# Side-chain substitutions in a minibinder against spore coat protein Z

A histidine, following two glycines in a loop, marks the site studied here on spore coat protein Z from Psychrobacillus insolitus. The site also takes in neighbouring strands and the helix near the target's N-terminus. The binder is a 63-residue minibinder that faces it with a helix and two strands.

Target sequence: MNAMKNSICEALHELKIFQDILTDYPNKYFGNLLSKIIDINTIPFSLITMSGGHMSQFDMEEDFETSYFRIESVDRTKGHVVISLLRPLDLEGNITNSRGHLFRLEKTDKIKTIDVSLISAVQPLTIELLKRNIIIEPKW

Starting binder sequence: DKLTLEEAKEAAKELAERYSEKNGSEIISFEYLESKKGILPVFIFFKDKNGEIDYLIAAYPLQ

This is the structural model for those sequences.
């Protein structure tokens, strides 16, 4: 694995560690209460291609495209990152690939493996995008 | 594949320009963090089309 590929793998590994802290941080007074209060075990992120654009992945089963991911694992030896797809939704609950219309992200069980050599940068996003869907009520 | 500090800074600038062009974002600043294990983390900050702050994290192998 070349030095450039190794560098991105380390950044993704650090992101995975940080994500795990959010879900599994014990402390003297609260245990894991903080993770229950925020109900978040995901740091959403995008990946930047070598051309400077956002990397997209397509899910054939649900027929949607997304540039928003959750990190699942990093294989530092092979230089692969395993991600899950996040469904990007606008205010009306429709799929949107416009960053200006993005209201919330929804977790899915759709998994992809990406060769780290295709990645020039990592773009972590706000966890608020996942919190906007904590209580789902029909608006009508 | 390892870069001098100057080469890494130039790579980060080129990435920021590509991202800015593709996304219509304005480049604000670069933060070069302390290198660890021969890796330089670089935060690149942008103002997006809505005026909100956005950023990227790049990582470069140093000599």
């Amino acid at each position: 694995m070349n030095a450039m590929k190794n560098s991105i793998c380390e950044a993704l590994h650090e992101l995975k560690i940080f994500q795990d802290i959010l879900t599994d941080y014990p402390n003297k007074y609260f245990g894991n209460l903080l993770s229950k209060i925020i109900d978040i075990n995901t740091i959403p992120f995008s990946l930047i291609t070598m051309s400077g654009g956002h990397m997209s992945q397509f899910d054939m089963e649900e027929d949607f495209e997304t540039s928003y991911f959750r990190i699942e694992s990093v294989d530092r030896t092979k230089g692969h990152v395993v991600i899950s797809l996040l469904r990007p939704l606008d205010l009306e609950g429709n799929i949107t690939n416009s960053r200006g219309h993005l209201f919330r992200l929804e977790k899915t069980d759709k998994i992809k493996t990406i060769d780290v050599s295709l990645i020039s940068a990592v773009q972590p996003l706000t966890i608020e995008l996942l919190k906007r869907n904590i209580i789902i009520e029909p608006k009508w | 594949d390892k870069l001098t500090l100057e080469e890494a800074k130039e790579a980060a600038k080129e990435l920021a320009e590509r991202y800015s062009e593709k996304n219509g974002s304005e480049i604000i600043s670069f933060e070069y963090l302390e290198s660890k294990k021969g890796i330089l983390p670089v935060f690149i900050f942008f103002k997006d089309k809505n005026g909100e702050i956005d950023y990227l994290i790049a990582a470069y192998p140093l000599q």

All structures and changes in binding described here are computed, and none has been checked by experiment. Each trial makes one substitution in the template, meaning the best design up to that point.

## N23R

N23R is predicted to be a large loss for binding. Asn23, in the binder's first helix, hydrogen-bonds to the target's His54, whereas the arginine variant cannot be placed on the target with confidence. A long, charged side chain probably cannot reproduce the short reach of the amide. The template is unchanged.

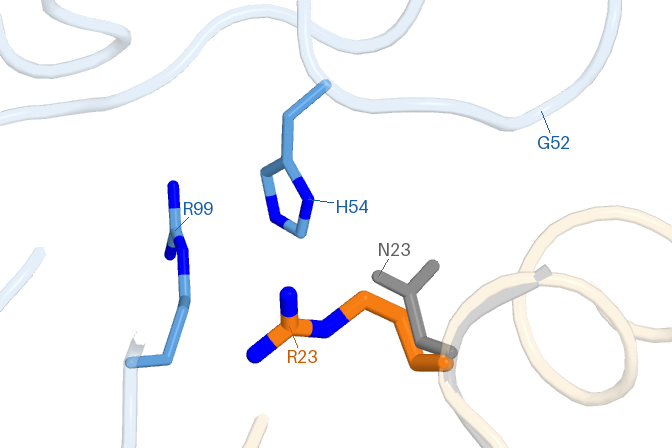
N23R laid onto the template's pose near target Gly52, His54 and Arg99, with the old side chain gray, the new one orange and target residues blue. Dashes in these pictures mark polar contacts in a single prediction; the text counts only contacts that most of the models share.

## D54E

What D54E produces, in the model, is much tighter binding. Asp54, on the binder's third strand, hydrogen-bonds to the target's Gln123, while glutamate, the same acid lengthened by one methylene, only grazes that residue. The contacts therefore do not explain the gain. Glu54 enters the template.

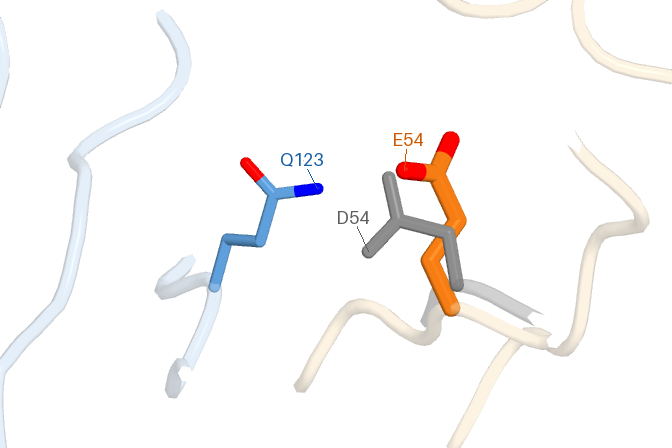
D54E beside target Gln123.

## I28L

Compared with the template, the binder carrying I28L shows essentially no change in predicted affinity. Neither isomer makes a lasting contact with the target from this position on the first strand, so the exchange has little to act on. Ile28 stays.

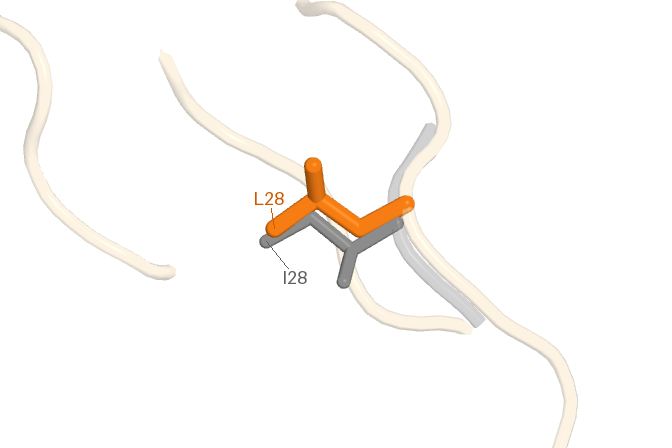
I28L, with no target residue near enough to be drawn.

## D1A

For D1A, the computed affinity comes out level. The binder's N-terminal aspartate brushes the target's Ala3, and alanine brushes Asn2 and Ala3. The charge at this loosely engaged end appears to matter little, and the substitution is not kept.

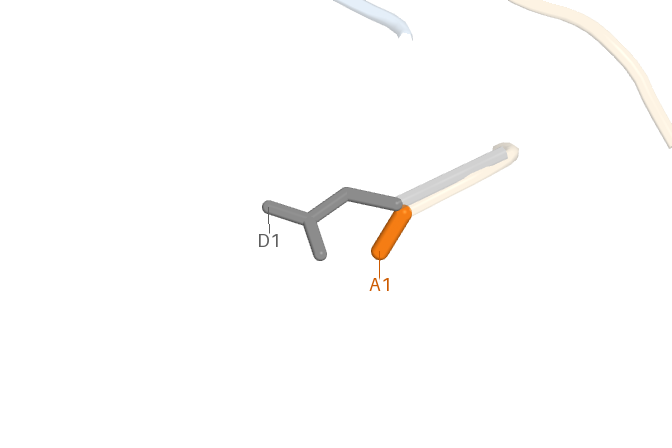
D1A, with no target residue within drawing range.

## K22R

On this prediction, K22R would make binding no different. Lys22, in the first helix, lies against the target's loop at Ser51, Gly52 and Gly53. Arginine keeps the charge and the Gly52 contact, gives up Gly53 and hydrogen-bonds to Ser51. The new bond brings no evident net benefit, so the template retains lysine.

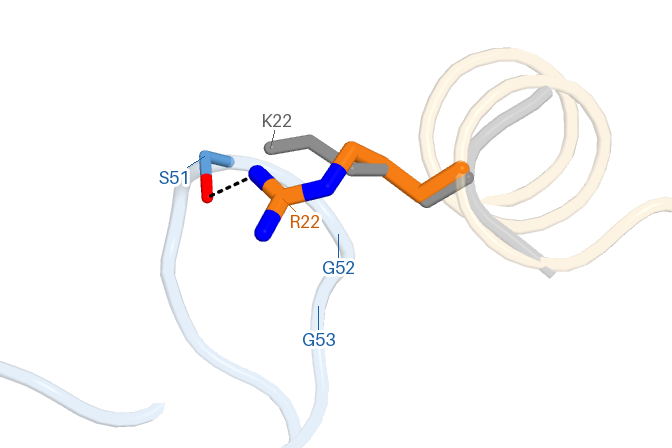
K22R with target Ser51, Gly52 and Gly53.

## L56R

With L56R, affinity for the target will probably fall sharply. Leu56, on the third strand, nestles against the target's Ile48, Ala121 and Gln123, and with arginine there is no reliable model of the complex. The likely cause is a charged group forced into a largely nonpolar space, where it would shed water without finding a compensating partner. Leu56 is retained.

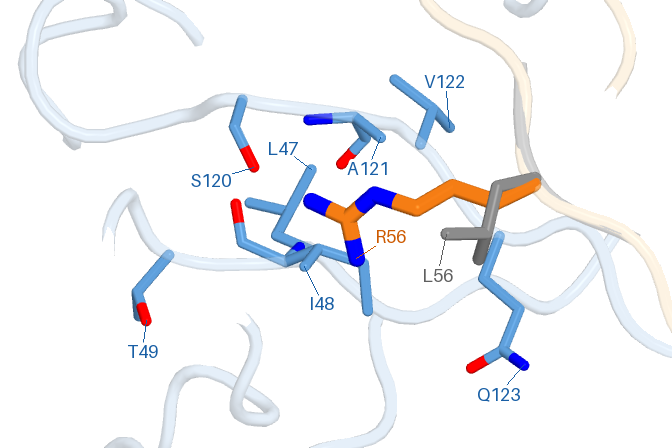
L56R superposed on the template's pose, among target Ile48, Ala121, Gln123 and their neighbours.

## K22V

K22V is a predicted gain for binding. Where the binder's lysine spans the target's Ser51, Gly52 and Gly53, valine rests on Gly52 alone. Glycine leaves the loop's backbone exposed, and a compact nonpolar group may settle on it at less cost than flexible, charged lysine or arginine. Val22 joins Glu54 in the template.

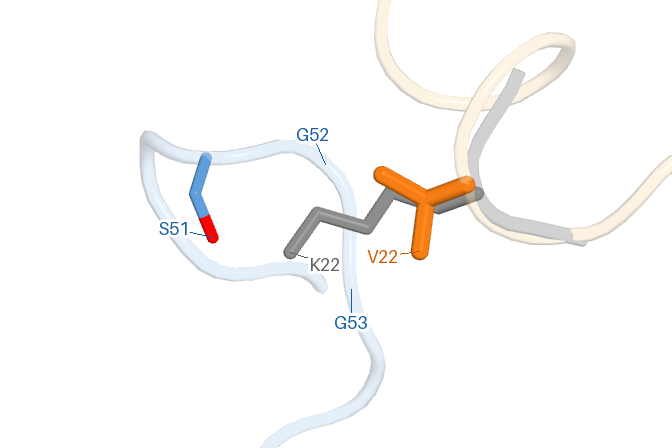
K22V facing target Ser51, Gly52 and Gly53.

## R18Y

The modelled result of R18Y is much weaker binding. Arg18, in the first helix, donates a hydrogen bond to the backbone of the target's Met50 and leans on Ser51. The tyrosine variant has no well-defined bound position. A rigid ring presumably cannot match the way arginine bends to reach a backbone carbonyl, and the substitution is discarded.

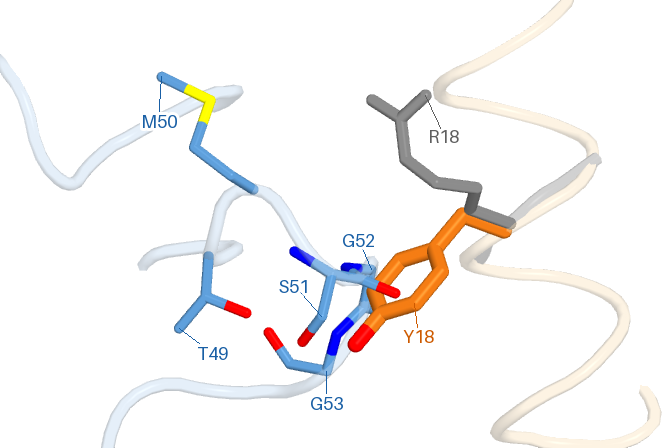
R18Y placed on the template's pose along the target's Thr49 to Gly53.

## E54L

Relative to the template, the binder carrying E54L shows a large loss of predicted affinity. The binder's Glu54 just reaches the target's Gln123, while leucine lies against Glu128 instead. A nonpolar group beside that carboxylate may be unfavorable, and both acids tried here suggest a polar setting, although the contacts hardly account for so large an effect. Glu54 remains.

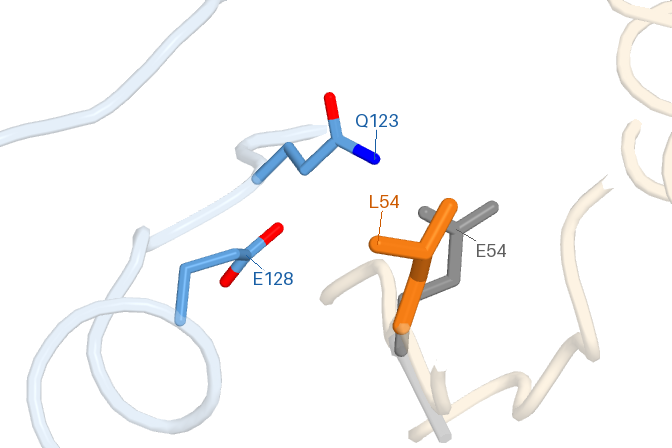
E54L with target Gln123 and Glu128.

## L15H

For L15H, the computed affinity drops steeply. Leu15, in the first helix, sits against the target's Ser120, and the histidine variant yields no trustworthy complex. The polar imidazole may be poorly suited to a sheltered position where its nitrogens lack hydrogen-bond partners. The template keeps leucine.

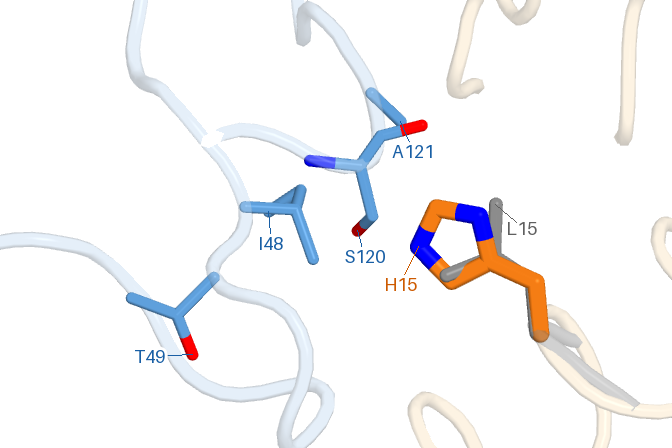
L15H overlaid on the template's pose near target Ile48, Thr49, Ser120 and Ala121.

## Y19W

On this prediction, Y19W would make binding far weaker. Tyr19 extends from the first helix to contact the target's Ile48 and His54 and to hydrogen-bond with Gln123. With tryptophan, the binder's placement becomes uncertain. The fused rings are probably too wide for the space among these residues, and Tyr19 stays.

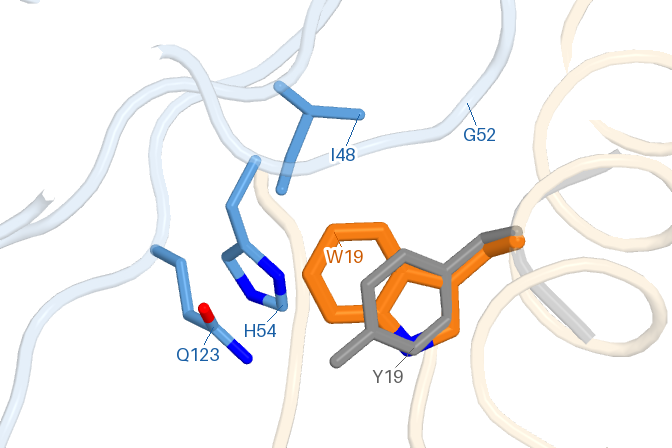
Y19W set on the template's pose among target Ile48, Gly52, His54 and Gln123.

## A59P

With A59P, affinity for the target is expected to rise substantially. Ala59, on the third strand, touches only Ser7 of the target's N-terminal helix. Proline extends that packing to Ile8 and Ala11, and its backbone accepts a hydrogen bond from Ser7. The ring plausibly fills space that a methyl group leaves empty, and may also hold the chain in a suitable shape. Pro59 is carried forward with Val22 and Glu54.

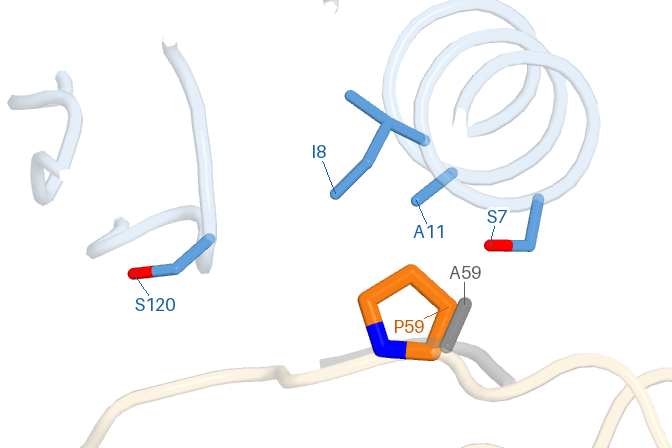
A59P with target Ser7, Ile8, Ala11 and Ser120.

## I39N

I39N is computed to be a loss for binding. Ile39, on the second strand, packs against the target's Ser7 and Glu10, and asparagine hydrogen-bonds to both. Those bonds may merely replace bonds to water, while the binder gives up nonpolar surface and a branched residue well suited to strands. Isoleucine is kept.

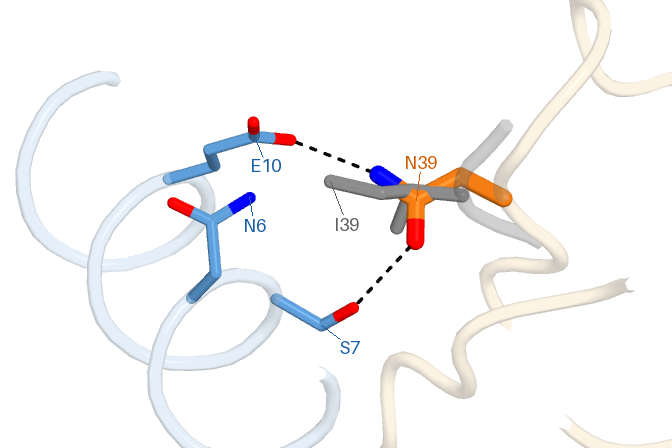
I39N next to target Asn6, Ser7 and Glu10.

## K2L

What K2L produces, by prediction, is essentially unaltered binding. Lys2, in the binder's N-terminal loop, makes only glancing contact with the target's Ala3, as does leucine. There seems to be too little surface here to reward a nonpolar side chain, and the template stands.

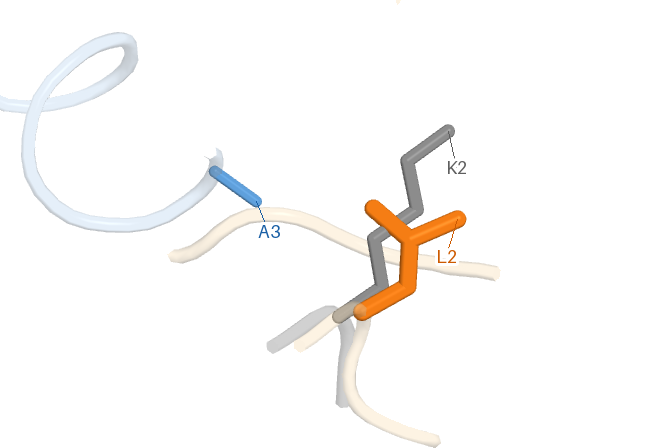
K2L near target Ala3.

## L15F

Against the template, the binder carrying L15F shows about the same predicted affinity. Phenylalanine preserves leucine's contact with the target's Ser120 and adds Ile48 and Ala121, while the binder's Tyr19 gains a contact with Gly52. Since this larger ring is tolerated, histidine's difficulty was more likely polarity than size. The added contacts bring no clear advantage, and Leu15 stays.

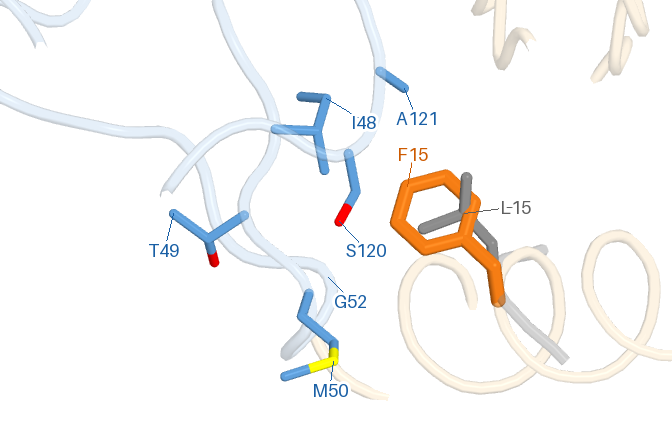
L15F with target Ile48, Ser120, Ala121 and nearby residues.

## Y19F

For Y19F, the computed affinity holds steady. Phenylalanine keeps tyrosine's packing on the target's Ile48 and His54 but lacks the hydroxyl that bonds to Gln123. The binder's Glu54 now hydrogen-bonds to Gln123, which may compensate. Together with the tryptophan trial, this suggests that the ring's fit matters more than its hydroxyl. The template retains Tyr19.

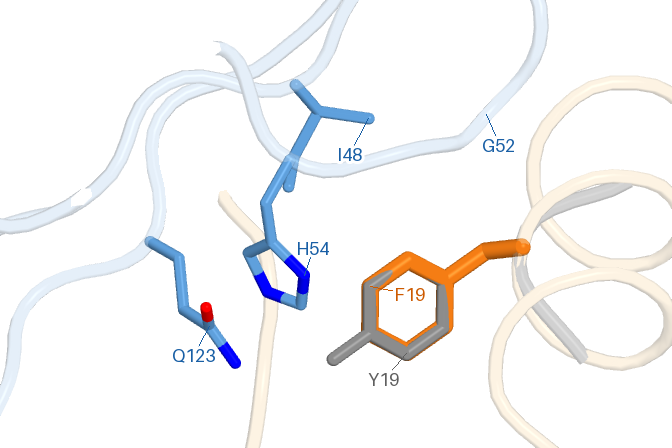
Y19F among target Ile48, Gly52, His54 and Gln123.

## Y55L

On this prediction, Y55L would leave binding much as it is. Tyrosine and leucine both rest on the target's Pro124 from the binder's third strand. The proline ring apparently accepts either an aromatic or an aliphatic partner, and Tyr55 is left in place.

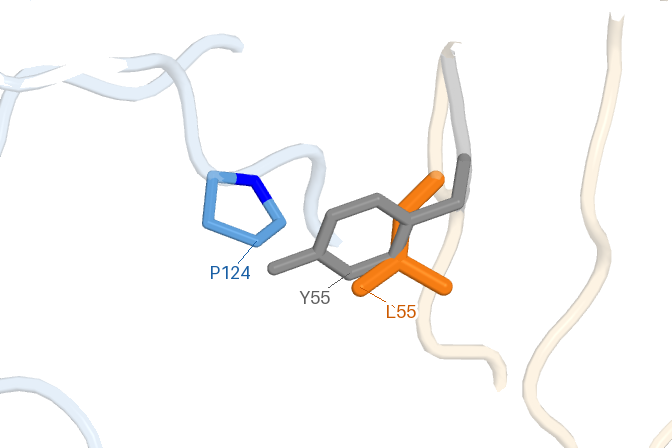
Y55L against target Pro124.

## K2Y

With K2Y, affinity for the target will probably stay put. Tyrosine lies more fully on the target's Ala3 than the binder's lysine does, but one small peripheral contact seems to add little, consistent with leucine at this position. The substitution is not adopted.

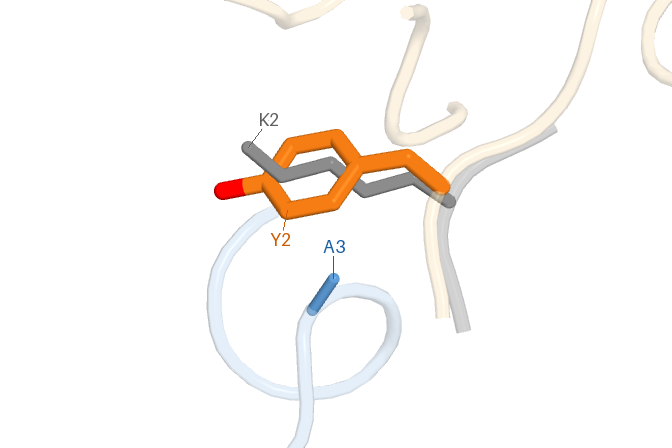
K2Y beside target Ala3.

## The final design

The best design overall carries K22V, D54E and A59P. Its interface is modelled with confidence, and it is predicted to bind far more strongly than the starting design.

Final binder sequence: DKLTLEEAKEAAKELAERYSEVNGSEIISFEYLESKKGILPVFIFFKDKNGEIEYLIAPYPLQ

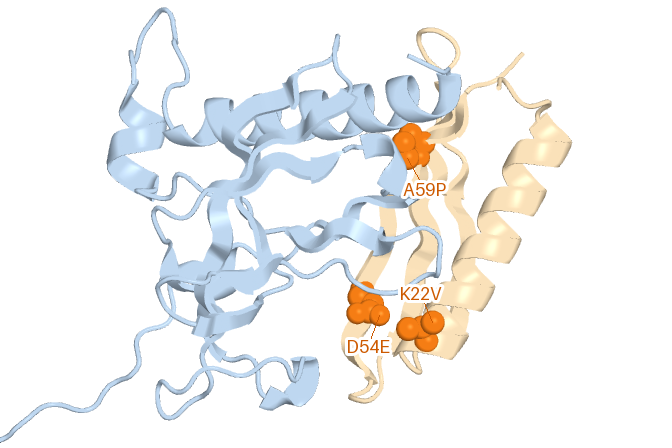
The whole final complex, with the target pale blue, the binder pale orange and the side chains that differ from the start as orange spheres.

## What the target asks of a binder

At the centre of the site, around the target's Ile48, Ser120 and Ala121, the predictions favor fitted, largely nonpolar side chains on the binder: leucine at 56, leucine or phenylalanine at 15, and tyrosine or phenylalanine at 19. Along the target's Met50 to His54 loop, they favor binder Arg18 and Asn23 for hydrogen bonding, with a compact valine at 22 over the target's Gly52.

Against the target's N-terminal helix, the preferred binder residues are proline at 59 and isoleucine at 39. Binder position 54 fares best as glutamate, for reasons the contacts leave open. The binder's Ile57 pairs backbone to backbone with the target's Val122, and its Tyr60 and Pro61 cover the target's Met4, though these three were never varied. Binder positions 1, 2, 28 and 55 tolerate the substitutions tried.

The predictions argue against arginine at 23 or 56, histidine at 15, tyrosine at 18, tryptophan at 19, asparagine at 39 and leucine at 54. Across the site, they favor side chains whose size and polarity match their surroundings over those that simply add contacts or hydrogen bonds.